The target is a helix-turn-helix transcriptional regulator from Gammaproteobacteria: MLTPLRKLREQQKVTINELSQAVGIDVGNLSRIERGLQRASFERAQRIADFFSKKISVMEIIYPEHRQ

The starting binder is a nanobody: QVQLVESGGGLVQAGGSLRLSCAASGLTSSLKTMAWFRRAPGKEREFVAAIILAIDRTYYADSVKGRFTISRDHAKNTVSLQMNSLRPEDTAVYYCAASKGNLLDAPYRPSAYDYWGQGTRVTVSA

Here is the predicted structure of the unmutated complex.
């Protein structure tokens, strides 16, 4: 599944390694989160949303399936 | 509150080099993007270079690409601008700027920056 997080990361041309470095979440966990295969914790989702200056919400990160 | 202080300006002959430094103090943990702008006499402030601190991504104006390098020191909260192959048209007051946001797609606008230094003058003689 191409989640809102994956779309935003690619739009901003941020690599998964760069995102991992910026938010302190290992690449494996980030990969599964942005593919919709793993639920992000609220704390992790907060760090991700903050990196993108709230252009994506915590809820969109945790519940990508509710994004239309 | 954040204070930005530039240093390293001066007079240099065309073809020469100069290194500018910007020291940040205060609540510096809030800073996400740092940049250099310049203002030549009679002109508006123009973008020179920026760096996204979390990922070390750099941006340059076309007019300085290949000649100027922005870098930062993780330990000192300083950002530097190495200026090589200087031209008389590089003459300007150079300003350090900082933003609390990660300016991933548009670091070029002065309005995106929350904090500004007082500037350091660079003069490049023919």
């Amino acid at each position: 599944m191409l989640t809102p997080l994956r779309k935003l990361r690619e739009q901003q041309k941020v690599t998964i390694n760069e995102l991992s470095q910026a938010v302190g979440i290992d690449v494996g966990n980030l990969s599964r989160i942005e593919r919709g295969l793993q639920r992000a914790s609220f704390e992790r989702a907060q760090r991700i949303a903050d990196f993108f200056s709230k252009k994506i919400s915590v809820m969109e990160i945790i519940y990508p399936e509710h994004r239309q | 509150q954040v204070q930005l202080v530039e240093s390293g300006g001066g007079l240099v002959q065309a073809g020469g080099s100069l290194r500018l430094s910007c020291a940040a103090s205060g609540l510096t943990s809030s800073l996400k993007t740092m940049a250099w702008f310049r203002r030549a006499p009679g002109k508006e402030r123009e973008f020179v270079a920026a760096i996204i601190l979390a990922i070390d991504r750099t941006y340059y104006a076309d007019s300085v690409k290949g000649r100027f390098t922005i870098s930062r020191d993780h330990a000192k909260n300083t950002v530097s601008l190495q200026m090589n192959s200087l031209r008389p048209e590089d003459t300007a007051v150079y300003y350090c700027a900082a933003s609390k946001g990660n300016l991933l797609d548009a670091p070029y606008r002065p309005s995106a920056y929350d904090y500004w230094g007082q500037g350091t003058r660079v003069t490049v003689s023919a």

The site combines helical target residues (Gln11, Gln12, Glu18, Gln21, Ala22 and Asp50 to Phe52) with loop residues (Lys13, Val14, Ser53 and Lys55). From the binder's CDR2, Ala54 and Ile55 lie against the patch around target Ala22 and Phe51, while Arg57 pairs with target Glu18. From CDR3, Leu104 rests on the target's hydrophobic residues, flanked by polar contacts from Asn102 and Asp105. Numbering is sequential along each chain and follows no antibody scheme.

All structures and effects on binding here are computed estimates, not measurements. Each variant is compared with its parent, the best design so far.

Applied to this binder, Gly101Glu is predicted to be beneficial for binding. The CDR3 glycine only grazes target Ser53, whereas glutamate forms a hydrogen bond to it. The gain plausibly comes from giving this loop serine a polar partner long enough to reach it. Glu101 is carried forward.

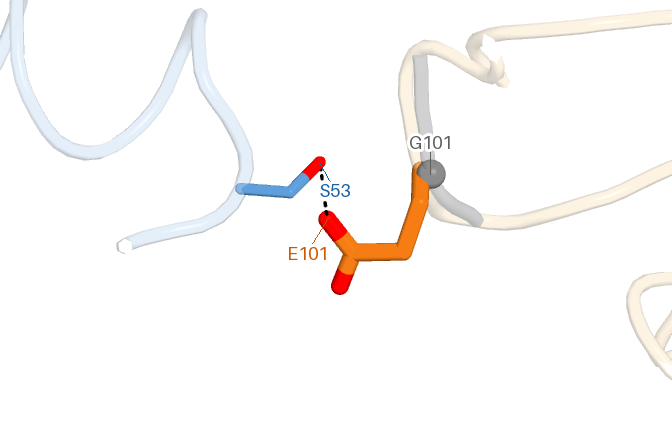
Gly101Glu beside target Ser53, with the old residue in gray, the new one in orange and the target in blue. In every panel, a dashed line is a polar contact in that particular model; the text counts only contacts that most of the models share.

The computed outcome of Ala54Val with Arg57Lys, both in CDR2, is a gain in binding. Valine keeps the backbone hydrogen bond to target Gln21 and the packing on Ala22, and also reaches Phe51. Lysine retains the salt bridge to target Glu18 and the hydrogen bond to the Lys13 backbone, giving up the one to the Gln12 backbone. Binder Ile55 also gains contact with target Ala22. Fuller hydrophobic packing may contribute, but this variant cannot divide the credit. Both substitutions are kept.

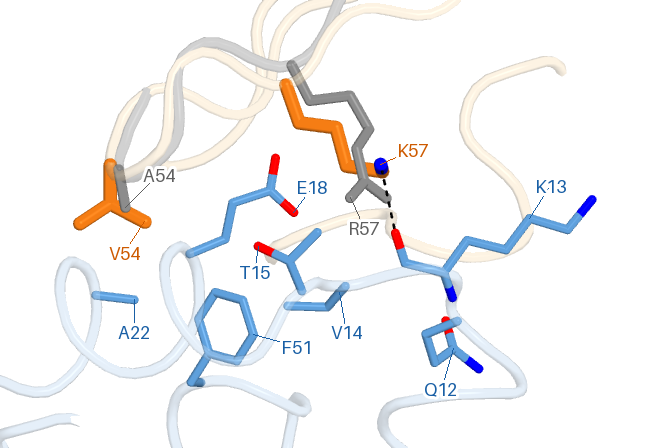
Ala54Val and Arg57Lys, with target residues including Gln12, Lys13, Glu18, Ala22 and Phe51.

Swapping in Pro107Ala is expected to make the nanobody a stronger binder. Neither residue at this CDR3 position touches the target consistently, so contacts do not explain the gain. Removing proline's backbone constraint may let the loop settle more comfortably. Ala107 joins the parent.

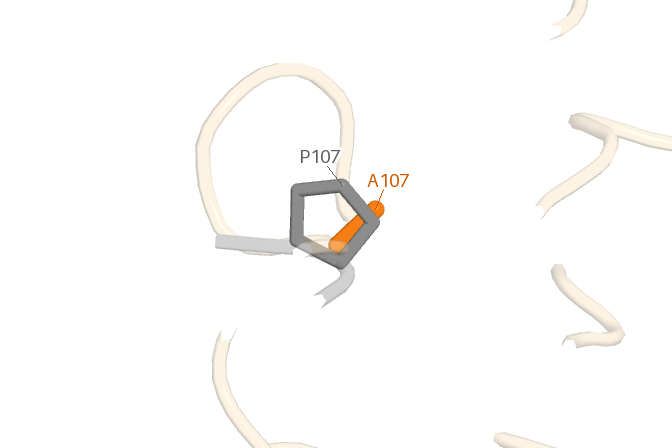
Pro107Ala, with no target residue near enough to be drawn.

Together, Val54Leu and Glu101Asn are predicted to be detrimental to binding. Leucine still meets target Gln21 and Ala22 but, despite its greater size, loses Phe51. Asparagine stays against target Ser53 without the hydrogen bond that the longer glutamate makes. Either loss could account for the result, and the parent stays as it is.

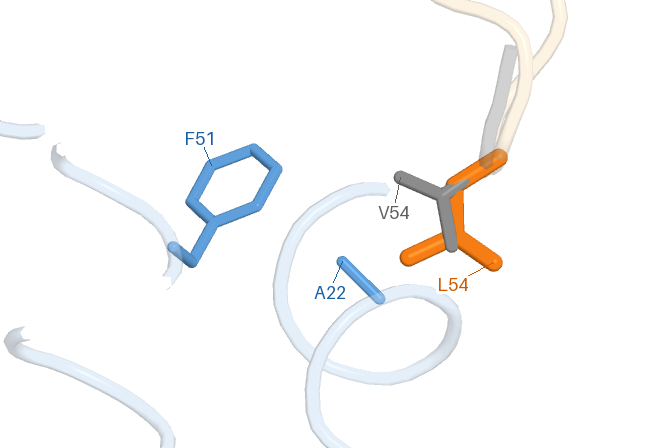
Val54Leu beside target Ala22 and Phe51.

The modelled outcome of Asp105Tyr is a loss of binding. In the parent, this CDR3 aspartate lies against target Gln12 and hydrogen-bonds to it through both backbone and side chain. Tyrosine keeps the backbone bond and the packing, drops the side-chain bond and adds contact with target Lys13. A bulky ring may fit poorly here even though it touches more of the target. The variant is set aside.

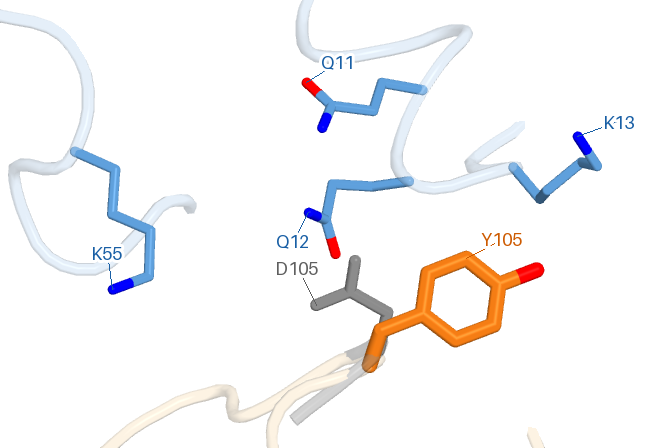
Asp105Tyr with target Gln11, Gln12, Lys13 and Lys55.

Introducing Ile55Tyr is expected to leave a much weaker binder. Isoleucine nestles among target Glu18, Gln21, Ala22 and Phe51, and tyrosine loses the Ala22 contact. Its CDR2 neighbours suffer too: Val54 loses its backbone hydrogen bond to target Gln21, and Lys57 its bond to the target Lys13 backbone. This suggests that the large ring pushes the loop out of position. Ile55 stays.

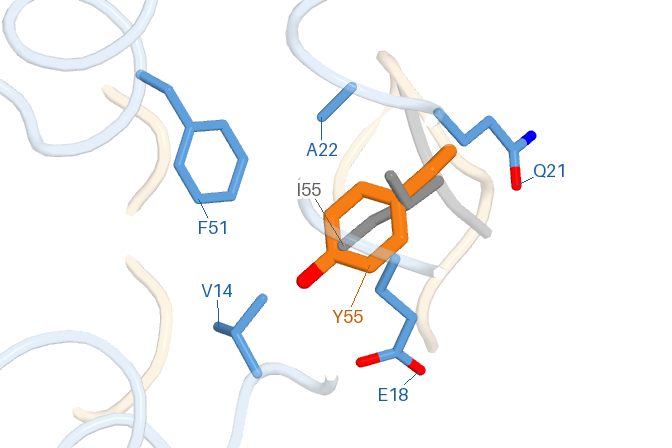
Ile55Tyr among target Val14, Glu18, Gln21, Ala22 and Phe51.

Applied as a pair, Val54Leu and Ile55Leu are predicted to be highly detrimental. Leu54 again loses target Phe51, while Leu55 touches the same target residues as isoleucine, so the contacts hardly explain the size of the drop. Valine and isoleucine both branch next to the backbone, a shape that may suit this helical surface better than leucine's. Neither substitution is kept.

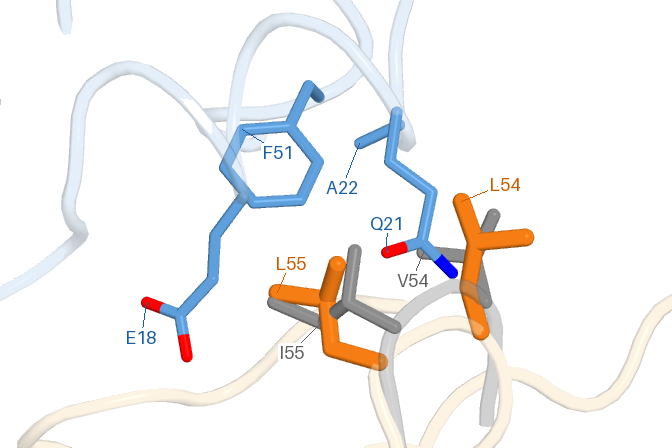
Val54Leu and Ile55Leu with target Glu18, Gln21, Ala22 and Phe51.

The computed result of Lys57Arg with Asn102Val is a large loss of binding. In the parent, Lys57 engages target Glu18 and the Lys13 backbone, while Asn102 rests against target Phe51 and hydrogen-bonds to its backbone. The variant cannot be placed reliably on the target, so its contacts are unknown. A valine side chain cannot form asparagine's hydrogen bond, which is one possible cause. The parent is retained.

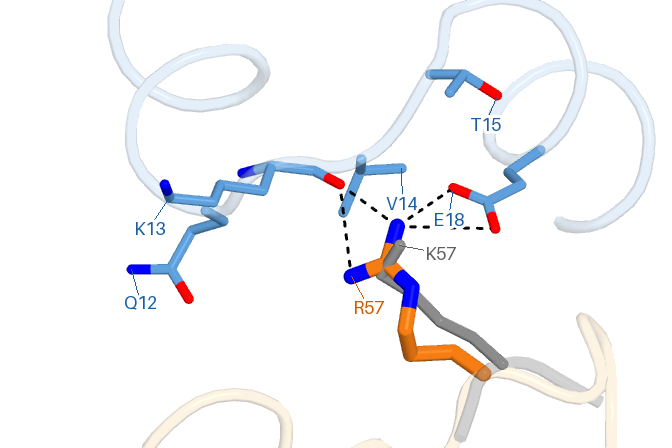
Lys57Arg with target Gln12, Lys13, Val14, Thr15 and Glu18.

Swapping in Lys57Arg alone is predicted to give a weaker binder. Arginine makes the same salt bridge to target Glu18 and hydrogen bond to the Lys13 backbone, but binder Ile55 loses contact with target Gln21. The slimmer lysine may supply the charge with less disturbance to CDR2, and it stays. This drop is milder than that of the preceding pair, suggesting that Asn102Val does harm of its own there.

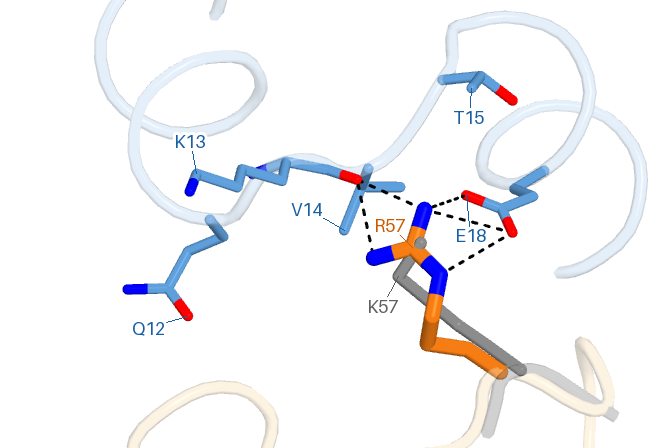
Lys57Arg as a single substitution, beside target Gln12 to Thr15 and Glu18.

In combination, Ile55Val and Leu104Ile are predicted to be very harmful to binding. The parent's Ile55 and Leu104 both touch target Phe51, with Leu104 also covering target Gln12, Val14 and Phe52. No trustworthy bound arrangement emerges for the variant. Shortening one side chain and rebranching the other may spoil a close hydrophobic fit, though their effects cannot be separated here. Both are discarded.

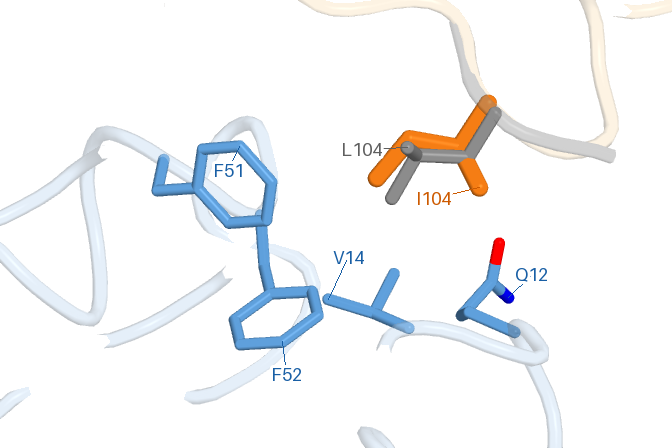
Leu104Ile with target Gln12, Val14, Phe51 and Phe52.

The expected outcome of Leu104Asp is a large loss of binding. Again, the binder's position on the target is too uncertain to assign contacts. Aspartate would bring a short, charged side chain to target Val14, Phe51 and Phe52, probably sacrificing leucine's packing and paying a cost to shed water. Leu104 remains.

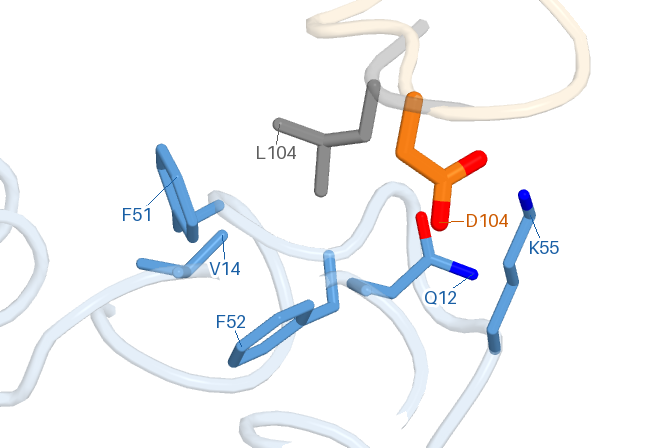
Leu104Asp laid onto the parent's pose, with target Gln12, Val14, Phe51, Phe52 and Lys55.

Introducing Leu103Tyr is predicted to leave a far weaker binder. This CDR3 leucine only brushes target Gln12 and Lys55, and tyrosine makes no lasting contact. So small a change in contacts does not explain the result. The position may instead help shape the loop that presents Asn102 and Leu104. The parent keeps Leu103.

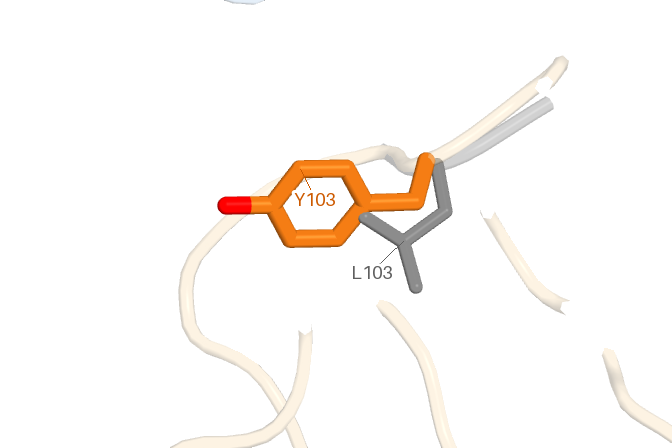
Leu103Tyr, with no target residue close enough to be shown.

Applied together, Asp105Leu, Ala106Asp and Ala112Leu in CDR3 are predicted to benefit binding. Leu105 gives up the side-chain hydrogen bond to target Gln12 but keeps the backbone bond and the packing, and adds contact with Lys13. Asp106 forms a salt bridge with target Lys55, where alanine has no stable contact. Position 112 makes no consistent contact before or after. The new charge pair and leucine's packing are both plausible contributors, but neither is tested alone. All three substitutions are carried forward.

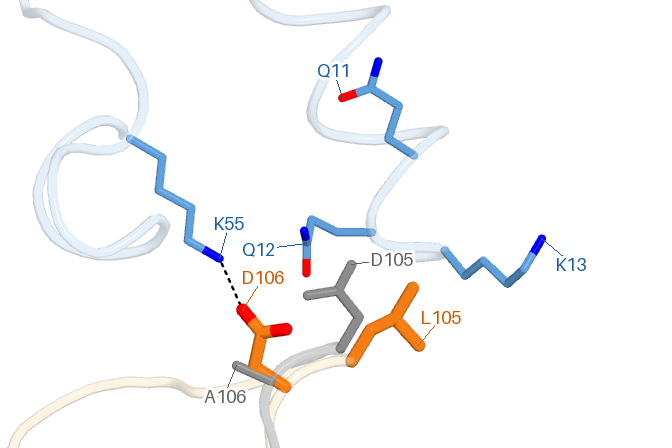
Asp105Leu and Ala106Asp with target Gln11, Gln12, Lys13 and Lys55.

The modelled outcome of Leu104Ile on its own is a large loss of binding. Isoleucine still touches target Gln12, Val14 and Phe51 but no longer reaches Phe52. Next door, binder Leu105 loses both its backbone hydrogen bond to target Gln12 and its contact with Lys13. Since the two isomers are similarly hydrophobic, shape is the likely cause. Leu104 is retained.

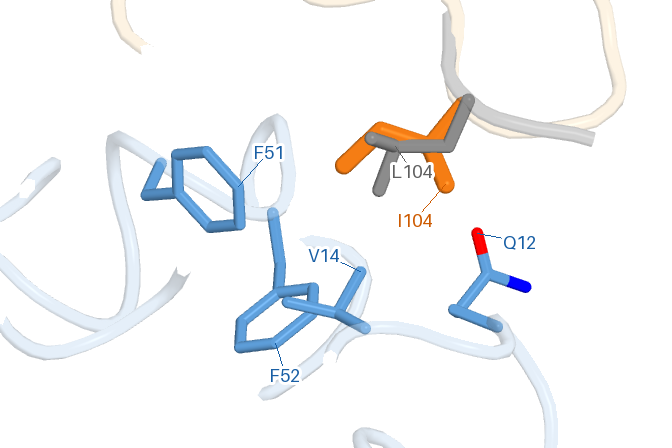
Leu104Ile as a single substitution, among target Gln12, Val14, Phe51 and Phe52.

Swapping in Leu105Phe is expected to weaken the binder greatly. Phenylalanine keeps the backbone hydrogen bond to target Gln12 and the packing against Gln12 and Lys13, so the contacts offer no explanation. Taken with the earlier tyrosine, the result suggests that this position accommodates a rigid aromatic ring poorly. Leu105 stays.

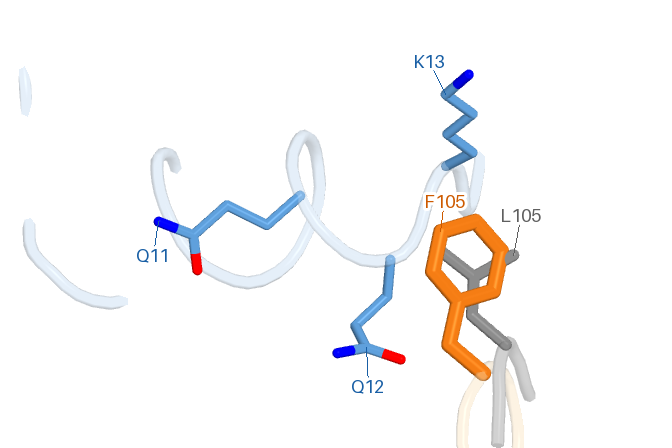
Leu105Phe beside target Gln11, Gln12 and Lys13.

Applied to this parent, Lys32Met in CDR1 is predicted to be detrimental to binding. Lysine makes only glancing contact with target Asp50, and methionine has no steady partner. Removing the positive charge may cost a longer-range attraction to that aspartate, although no salt bridge is modelled. The substitution is not kept.

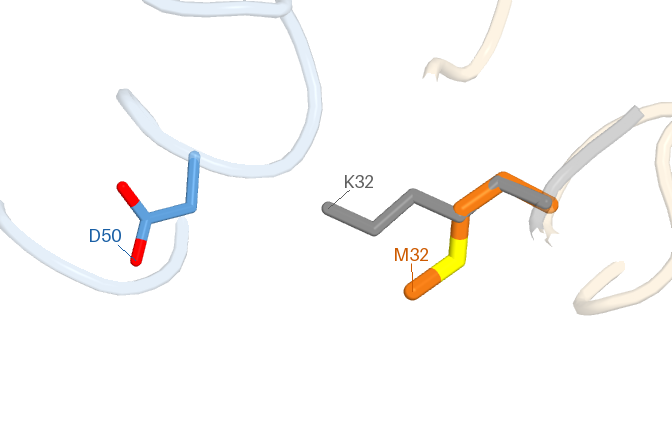
Lys32Met near target Asp50.

The best design overall carries Ala54Val, Arg57Lys, Gly101Glu, Asp105Leu, Ala106Asp, Pro107Ala and Ala112Leu. It is predicted to bind far better than the starting nanobody, and its interface is modelled with confidence.

Its sequence is: QVQLVESGGGLVQAGGSLRLSCAASGLTSSLKTMAWFRRAPGKEREFVAAIILVIDKTYYADSVKGRFTISRDHAKNTVSLQMNSLRPEDTAVYYCAASKENLLLDAYRPSLYDYWGQGTRVTVSA

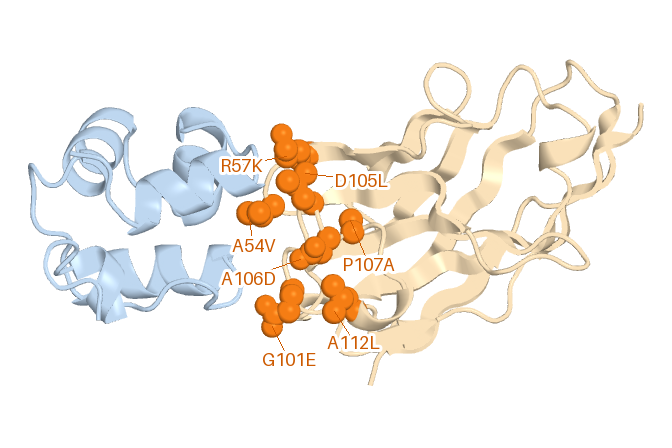
The final complex, with the target in pale blue, the binder in pale orange and the side chains that differ from the start as orange spheres.

Against this target, the predictions favor closely fitted aliphatic side chains around its Phe51. On one side, binder Val54 and Ile55 cover target Ala22 and Phe51. On the other, binder Leu104 spans target Gln12, Val14, Phe51 and Phe52. Binder Leu105 extends the packing to target Lys13, although it and Val54 are each introduced only alongside other substitutions.

Around that core, the favored design matches polar partners: binder Lys57 with target Glu18, binder Glu101 with target Ser53, binder Asn102 with the target Phe51 backbone, and binder Asp106 with target Lys55. The predictions also prefer Lys32, Leu103 and Ala107 in the binder, despite their having little or no direct contact.

They argue against aromatic rings at binder positions 55, 103 and 105, aspartate or isoleucine at 104, and arginine at 57. Combinations that put leucine at 54, leucine or valine at 55, asparagine at 101 or valine at 102 also fare poorly. In the hydrophobic core, even a conservative change of shape can be costly to predicted binding.